# Sequential mutants of a helical minibinder against a CPXCG motif-containing cysteine-rich protein

The target was a CPXCG motif-containing cysteine-rich protein from Gammaproteobacteria, possibly one domain of it.

Target sequence: MTAQGLQESSVYCPYCGESISVLLNPEDVGLDYIEDCQVCCRPIEFRLREQAGGWLEAEVRSDVE

Starting design, a 91-residue minibinder and the first reference: SPDDEELDEMIEEMKREVGDNEALNEIFAEFKREVLRIKKMGLSRKENLREQRDLSRKYRAKLAELGFSDLEITYIVFKMRRVFIKYVRRQ

Modelled complex:
């Protein structure tokens, strides 16, 4: 947890396969949003879920048409 | 309209959370105009996600030009993104 209450997590980019660090906001649970991969710069679609115990888990997928 | 008042309230709440200064207030005023414009377009879910992506890219760059740190930029952009999603994509 950062000082702003953000959770640091890692995900794999669905485009380049790199393990990337992301910051997850508990206030965004249940939202779909797009953030770019820091390595390949392609847009990743995120969906946040809250796990038991209050952990956040991010589902990621490519932003395909 | 009631929708314009709701957006104003959401932006004022965001300002209280991220801090109040002249440069940020100018960014938030532009952001409000963009959110209203996009809402009126009546876009699909996918199209709204792409608009959200584009706005996030734009405001990350503007905040970086103003000298905010990466963590500050992430926090501010996350708040702006939430406002957009809640207002434009309401179910």

All structures and all effects on binding were computed with a structure prediction model, which judged the interfaces it built; nothing was measured.

## 1. Mutant K46F, L49Y, R57Y

Three edits fell on helix 3 of the binder. In the reference, Lys46 formed a salt bridge with target Asp63, Leu49 lay against Asp32, Tyr33 and Ile34 of a target strand, and Arg57 formed a salt bridge with target Asp36. K46F and R57Y replaced positive charges with aromatic rings, and L49Y put a larger, partly polar ring in place of leucine.

The mutant ranked far lower than the reference, which was kept. The model no longer settled on one placement of the binder, so no new contacts could be read. Loss of two positive charges facing target acids probably contributed, although the three edits cannot be separated.

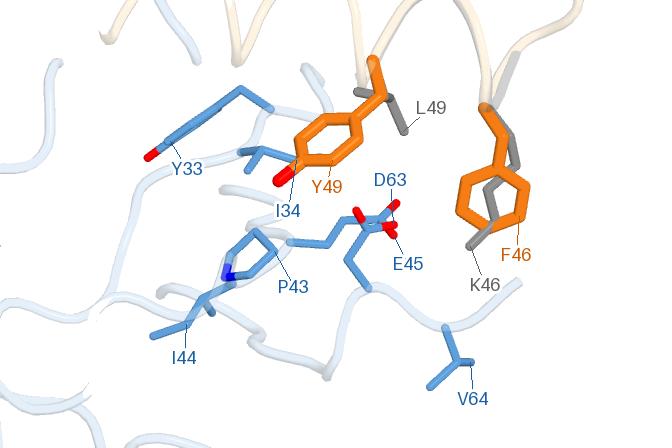
L49Y and K46F laid onto the pose of the earlier design, with target residues Tyr33, Ile34, Pro43, Ile44, Glu45, Asp63 and Val64; old side chains are gray, new ones orange and target residues blue. In every panel, a dashed line is a polar contact in that particular model; only those that persist from model to model count as bonds in the text.

## 2. Mutant Q52T, R81I, I85R

The starting design was still the reference. On helix 3, Gln52 lay against target Tyr33 and its side chain hydrogen-bonded to the backbone of Ile34. On helix 4, Arg81 formed salt bridges with target Asp28 and Glu35 and lay along Tyr33, while Ile85 rested on Leu31 and Tyr33. Q52T shortened the first side chain, R81I removed a charge, and I85R introduced one.

Predicted binding was greatly reduced, and the reference stood. No dependable interface remained to compare. The likely reason is a mismatch of polarity: a nonpolar residue now faced acids, and a charged one faced Leu31.

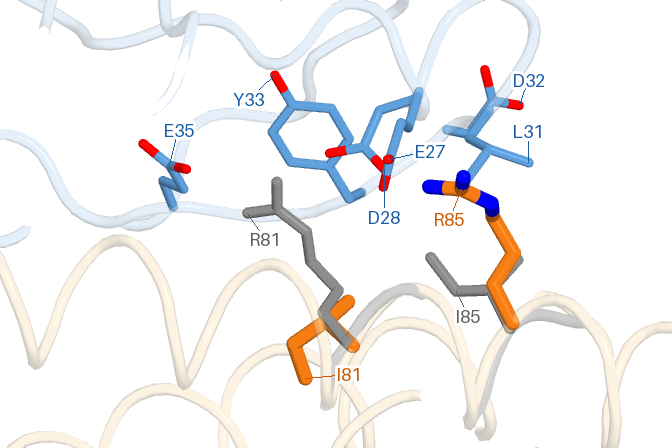
I85R and R81I laid onto the pose of the earlier design, with target residues Glu27, Asp28, Leu31, Asp32, Tyr33 and Glu35.

## 3. Mutant L49F, R57E

Leu49 and Arg57 were edited again in the starting design. Leu49 contacted target Asp32, Tyr33 and Ile34; Arg57 held its salt bridge with Asp36. L49F kept the side chain nonpolar but made it bulkier, and R57E reversed a charge.

This mutant was predicted to diminish binding severely and was not carried forward. The binder's position became uncertain, leaving no contacts to interpret. Glutamate near Asp36 would be expected to repel it, but the share due to L49F is unknown.

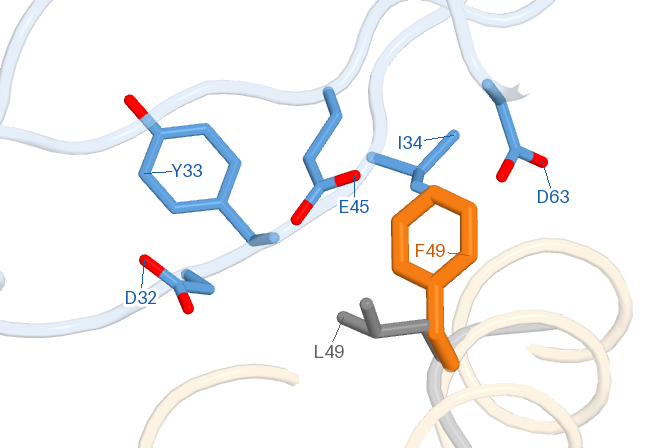
L49F laid onto the pose of the earlier design, with target residues Asp32, Tyr33, Ile34, Glu45 and Asp63.

## 4. Mutant T74E

A single edit was made to the starting design, on helix 4, where Thr74 sat against target Leu23. T74E replaced this small, uncharged side chain with a longer, negatively charged one.

The mutant ranked far worse, and the reference was unchanged. The model gave no reliable arrangement of the two chains. Here the effect belongs to one edit, and a plausible cause is the burden of placing a charge beside a nonpolar leucine.

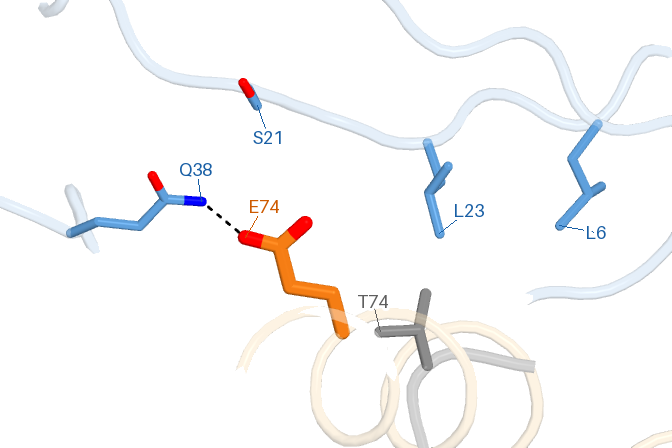
T74E, with target residues Leu6, Ser21, Leu23 and Gln38.

## 5. Mutant Q52Y

In the same reference, Gln52 lay against target Tyr33 and hydrogen-bonded through its side chain to the backbone of Ile34. Q52Y exchanged the amide for a large aromatic ring.

Binding was predicted to fall steeply, so the starting design remained the reference. Contacts at Tyr52 could not be assigned with any confidence. The ring probably fitted poorly in a space occupied by a slimmer side chain, and it lacked the amide.

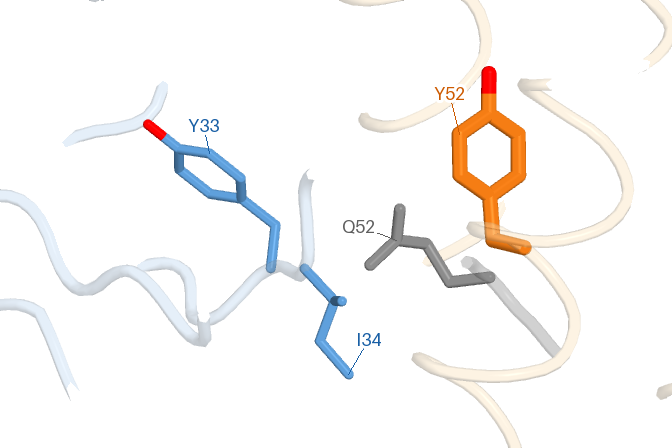
Q52Y, with target residues Tyr33 and Ile34.

## 6. Mutant K46P

Lys46, on helix 3, formed a salt bridge with target Asp63 in the starting design. K46P removed the charge and put proline within the helix.

The mutant ranked far below the reference and was dropped. No trustworthy docking was obtained. Proline disfavors the interior of a helix, so disturbance of helix 3, which carried many of the contacts, is a likely cause alongside the lost charge.

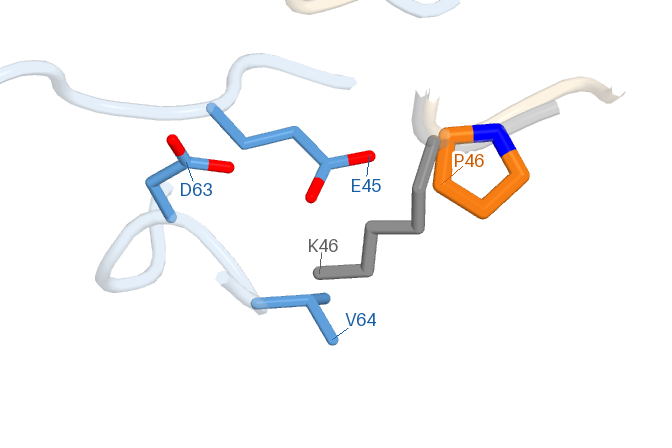
K46P, with target residues Glu45, Asp63 and Val64.

## 7. Mutant K46E, R50L, Y75E

On helix 3 of the starting design, Lys46 and Arg50 both formed salt bridges with target Asp63; on helix 4, Tyr75 lay against target Gln4. K46E reversed a charge, R50L removed one, and Y75E replaced an aromatic ring with an acid.

Predicted binding was again much reduced, and the reference did not change. The interface was too uncertain to describe. Replacing two positive charges near Asp63 with an acid and a neutral residue probably turned attraction into repulsion there; the part played by Y75E is unresolved.

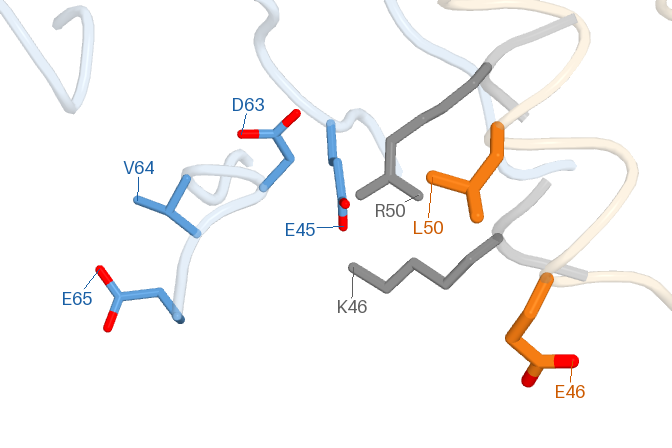
R50L and K46E, with target residues Glu45, Asp63, Val64 and Glu65.

## 8. Mutant R81H

Arg81 of helix 4, edited alone in the starting design, bridged target Asp28 and Glu35 and lay along Tyr33. R81H substituted a shorter side chain that is mostly uncharged at neutral pH.

The edit was predicted to diminish binding by a large margin, and the reference was retained. The model offered no firm pose for the mutant. Histidine probably could not replace the reach and full charge of arginine between two acids.

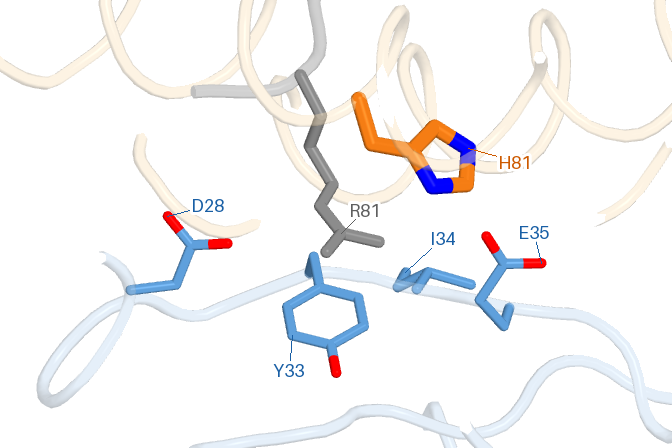
R81H, with target residues Asp28, Tyr33, Ile34 and Glu35.

## 9. Mutant Q52N

Gln52 was edited once more in the starting design, where it contacted target Tyr33 and the backbone of Ile34. Q52N kept the amide but shortened the side chain.

The mutant ranked worse, though the fall was not among the large ones, and the reference stood. Asn52 made no lasting contact with the target. Nearby, Leu49 moved its contact from Tyr33 to Glu45, Arg53 exchanged its salt bridge with Asp63 for one with Asp36, and Phe78 left Glu35. Asparagine was probably too short to reach the strand.

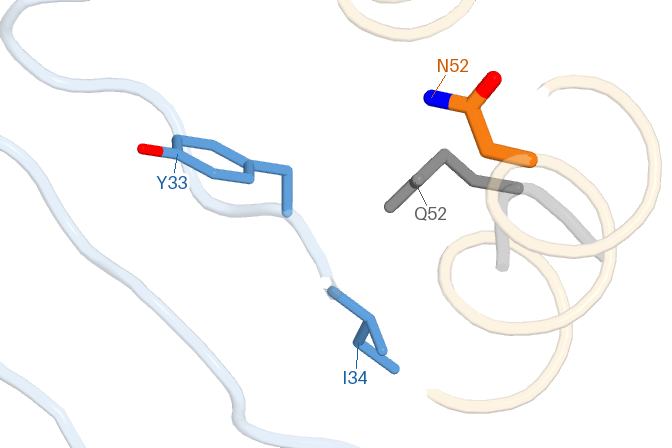
Q52N, with target residues Tyr33 and Ile34.

## 10. Mutant R53M

Arg53, on helix 3 of the starting design, lay against target Ile34 and Pro43 and formed a salt bridge with Asp63. R53M preserved a long side chain but removed its charge.

Predicted binding dropped sharply, and the mutant was set aside. Its binding position was not resolved. Methionine could in principle still cover nonpolar residues, so the missing attraction to Asp63 is the likelier reason.

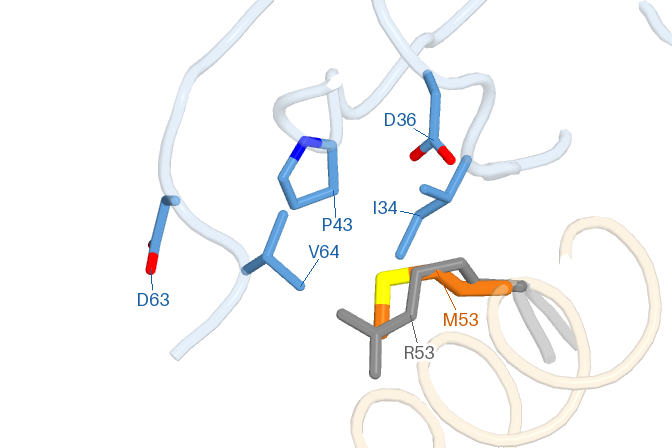
R53M, with target residues Ile34, Asp36, Pro43, Asp63 and Val64.

## 11. Mutant E12A, F78I

Glu12, on helix 1 of the starting design, had no lasting target contact. Phe78, on helix 4, lay against target Leu6, Leu23 and Glu35. E12A removed a charge away from the interface, and F78I replaced an aromatic ring with a smaller, branched nonpolar side chain.

The mutant was predicted to boost binding and became the new reference, carrying both edits. Ile78 made only light contact with Leu6, Leu23, Asn25, Asp28 and Glu35. Tyr75 gained contact with Leu6, whereas Lys79 lost its salt bridge with Glu27. These contacts do not clearly explain the gain, and neither edit can be credited alone.

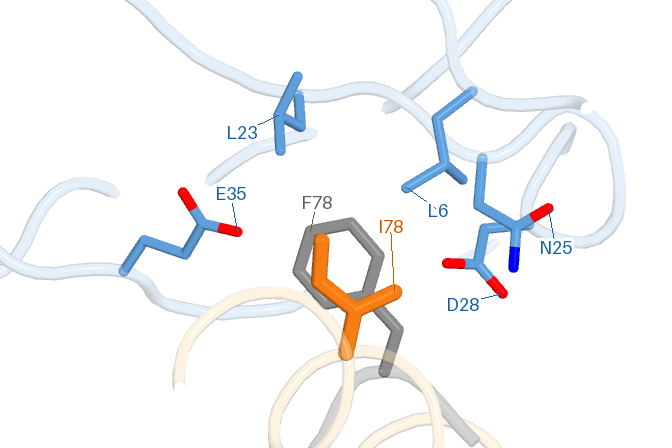
F78I, with target residues Leu6, Leu23, Asn25, Asp28 and Glu35.

## 12. Mutant K46R, R89Q

In the new reference, Lys46 only lightly met target Glu45 and Asp63, and Arg89, on helix 4, grazed Gly30 and Leu31. K46R kept the positive charge; R89Q removed one.

Predicted binding was essentially unchanged, so the reference was kept. Arg46 formed a salt bridge with Glu45 but also came near the like-charged target Arg61, while Gln89 made no lasting contact. The new attraction may have been offset by repulsion, or by the other edit.

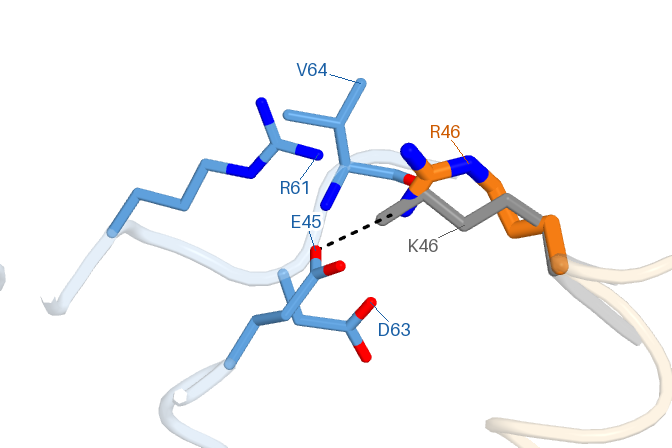
K46R, with target residues Glu45, Arg61, Asp63 and Val64.

## 13. Mutant R45I

Arg45, on helix 3 of the reference from mutant 11, formed salt bridges with target Asp32 and Glu45 and sat near the like-charged Arg61. R45I replaced it with a nonpolar residue.

The mutant ranked level with the reference, which was retained. Ile45 had no lasting target contact. Losing the salt bridges may have been balanced by relief from nearby positive charge.

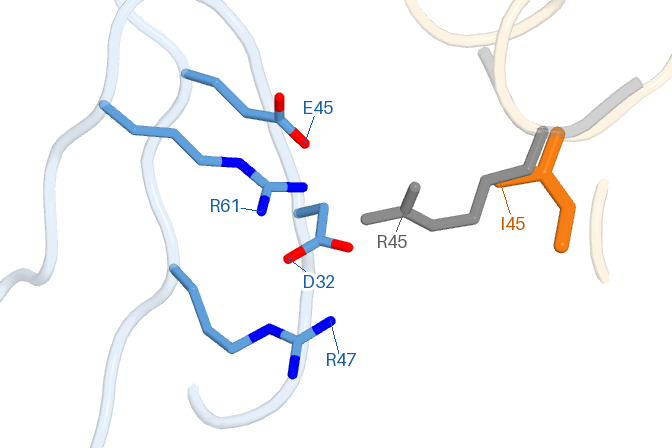
R45I, with target residues Asp32, Glu45, Arg47 and Arg61.

## 14. Mutant R57E, R81M, I85R

The reference was still mutant 11. Its Arg57 lay against and bridged target Asp36, Arg81 bridged Asp28 and Glu35 while covering Tyr33, and Ile85 rested on Leu31. R57E reversed a charge, R81M removed one, and I85R placed one at a nonpolar contact.

The combination ranked far worse and was not carried forward. No definite interface survived. Two arginines facing acids had been lost, which probably weakened the attraction, but the edits' separate effects remain unknown.

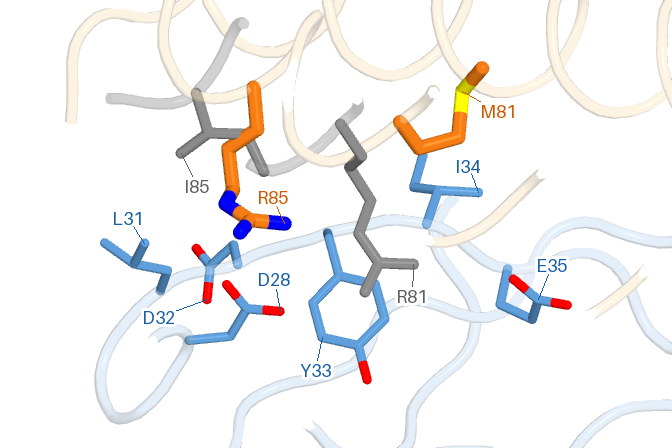
I85R and R81M, with target residues Asp28, Leu31, Asp32, Tyr33, Ile34 and Glu35.

## 15. Mutant R45K, E72N, V88A

Against the same reference, R45K changed a residue that bridged target Asp32 and Glu45 near Arg61, keeping its positive charge. E72N and V88A fell on helix 4, where neither Glu72 nor Val88 had a lasting target contact.

Predicted binding was improved, and all three edits passed into the new reference. Lys45 kept the salt bridge with Asp32 and lay against it, lost the one with Glu45, and now sat near target Arg47. Asn72 and Ala88 still made no lasting contact, but the side chain of Arg89 gained a hydrogen bond to the backbone of Asp32. That bond may have helped; the contacts do not show which edit mattered.

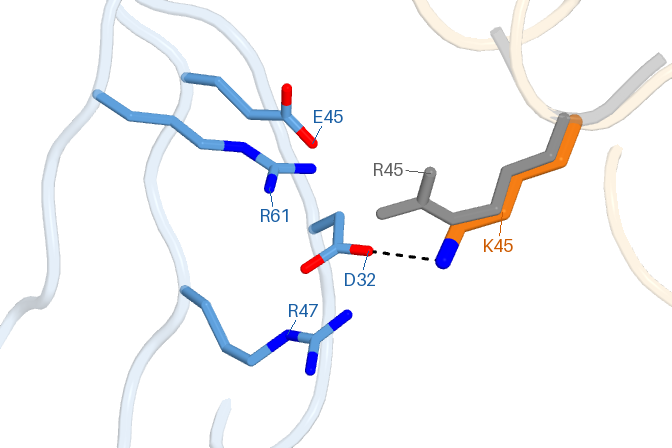
R45K, with target residues Asp32, Glu45, Arg47 and Arg61.

## 16. Mutant R57D, L71F, R81G

In the reference from mutant 15, Arg57 bridged target Asp36, Arg81 bridged Asp28 and Glu35 beside Tyr33, and Leu71, on helix 4, lightly met Leu23. R57D reversed a charge, L71F added bulk, and R81G removed a whole side chain.

The mutant was predicted to bind far less well, and the reference was unchanged. The chains had no settled arrangement. Removing two arginines that faced acids is the likely main cause, though L71F was not tested separately.

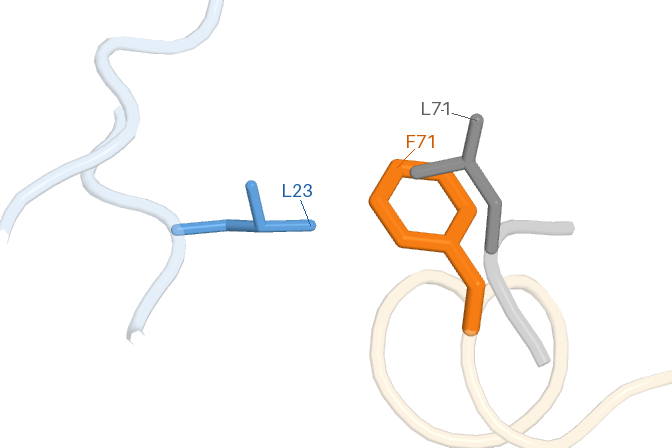
L71F, with target residue Leu23.

## 17. Mutant R50Q, I78V

Mutant 15 remained the reference. Its Arg50 only brushed target Val64, and Ile78 rested on Leu23 and Asn25. R50Q removed a positive charge, and I78V trimmed a nonpolar side chain slightly.

The mutant ranked worse, by a plain rather than large margin, and was dropped. Gln50 made no lasting contact, Val78 shifted to Leu6, and Arg53 exchanged Asp63 for Asp36 as its salt-bridge partner. The smaller valine may have filled the site less well, but R50Q could equally have contributed.

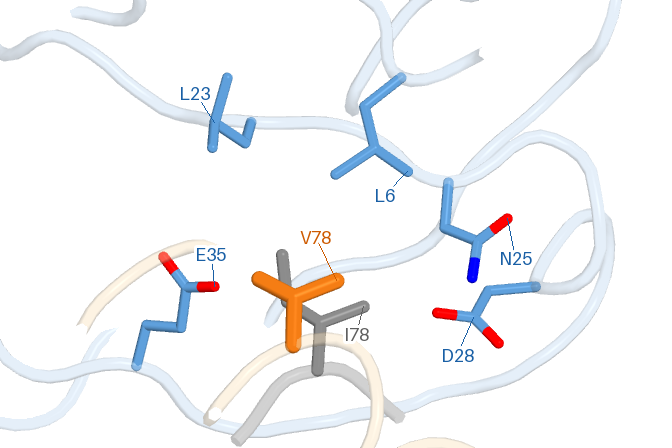
I78V, with target residues Leu6, Leu23, Asn25, Asp28 and Glu35.

## 18. Mutant L49F, Q52E, R82L

In the same reference, Leu49 lay against target Asp32, Tyr33 and Ile34, and Gln52 contacted Tyr33 and the backbone of Ile34. Arg82, on helix 4, lay against Glu27, hydrogen-bonded to its backbone, and bridged Glu27 and Asp28. L49F added bulk, Q52E introduced a negative charge, and R82L removed a positive one.

Predicted binding was greatly reduced, leaving the reference in place. No contacts could be relied upon. The shift toward negative charge on the binder probably suited this acidic surface badly, with the individual contributions unresolved.

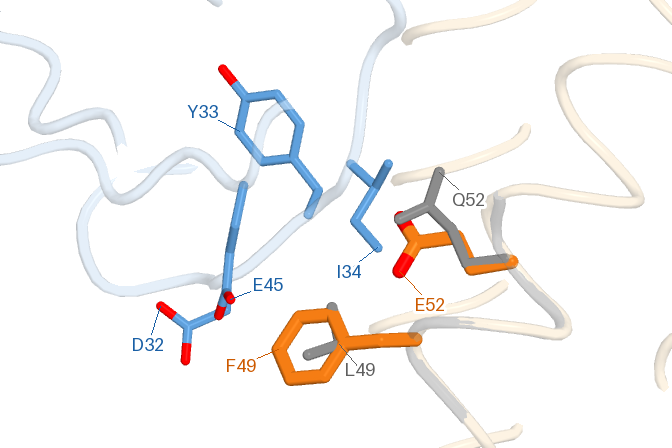
L49F and Q52E laid onto the pose of the earlier design, with target residues Asp32, Tyr33, Ile34 and Glu45.

## 19. Mutant K86L

Lys86, on helix 4 of the reference from mutant 15, only skimmed target Leu31. K86L replaced its charged side chain with a nonpolar one.

The edit was predicted to boost binding and was carried forward. Leu86 lay firmly against Leu31, and Ile85 gained contact with Tyr33, although Arg89 lost its hydrogen bond to the backbone of Asp32. Pairing a nonpolar side chain with Leu31 is the likely reason, and here a single edit accounts for the gain.

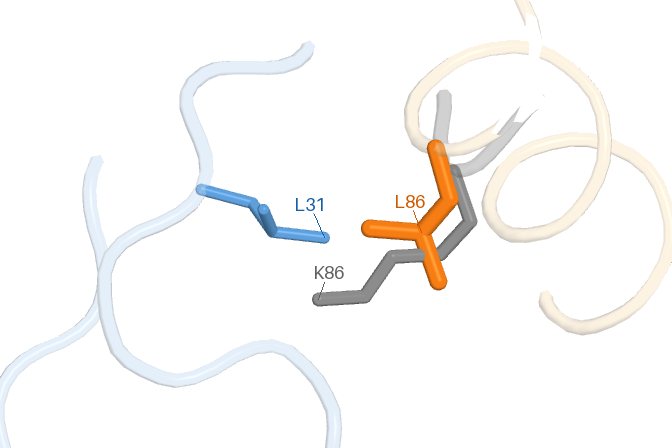
K86L, with target residue Leu31.

## Overall best design and what the target favors

The last mutant was the best overall, and ranked far better than the starting design. It combined E12A, R45K, E72N, F78I, K86L and V88A.

Final design: SPDDEELDEMIAEMKREVGDNEALNEIFAEFKREVLRIKKMGLSKKENLREQRDLSRKYRAKLAELGFSDLNITYIVIKMRRVFILYARRQ

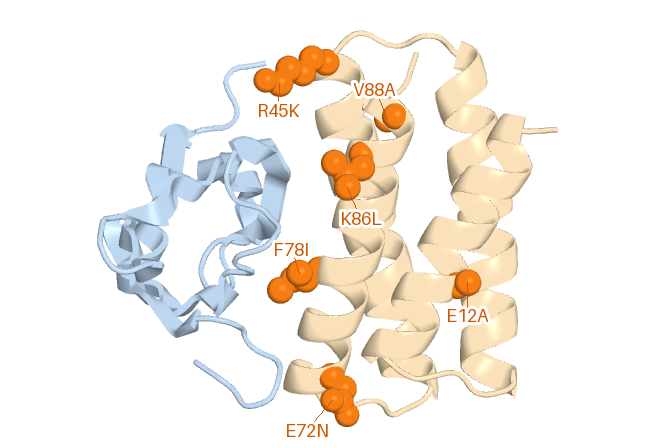
The whole final complex, with the target in pale blue, the binder in pale orange and the side chains that differ from the starting design as orange spheres.

The predictions favor a binder that sets positive charge against the target's acids and nonpolar side chains against its leucines. Arginine is favored at positions 53 and 81: R53M and R81H each caused a large predicted loss alone. Arginine also appears to suit position 57, facing Asp36, and position 82, facing Glu27 and Asp28, but their replacements were tested only in combinations. Position 45 is more tolerant, since isoleucine left predicted binding unchanged and lysine belonged to an improved combination. At position 46, arginine was tolerated alongside R89Q, whereas proline was strongly disfavored.

Position 52 favors glutamine, with both its amide and its length: asparagine and tyrosine each ranked worse alone, and threonine and glutamate did so within combinations. Leucine at 49 is the safest choice, although its aromatic replacements were never isolated.

On helix 4, the predictions favor leucine at 86 and a small, uncharged residue such as threonine at 74, where glutamate was strongly disfavored. Isoleucine looks suitable at 78, with doubt because both changes there had companions, and at 85, where arginine appeared only in poorly ranked combinations. Above all, the predictions advise against acids facing this acidic surface, charges set against Leu23 or Leu31, and proline within helix 3.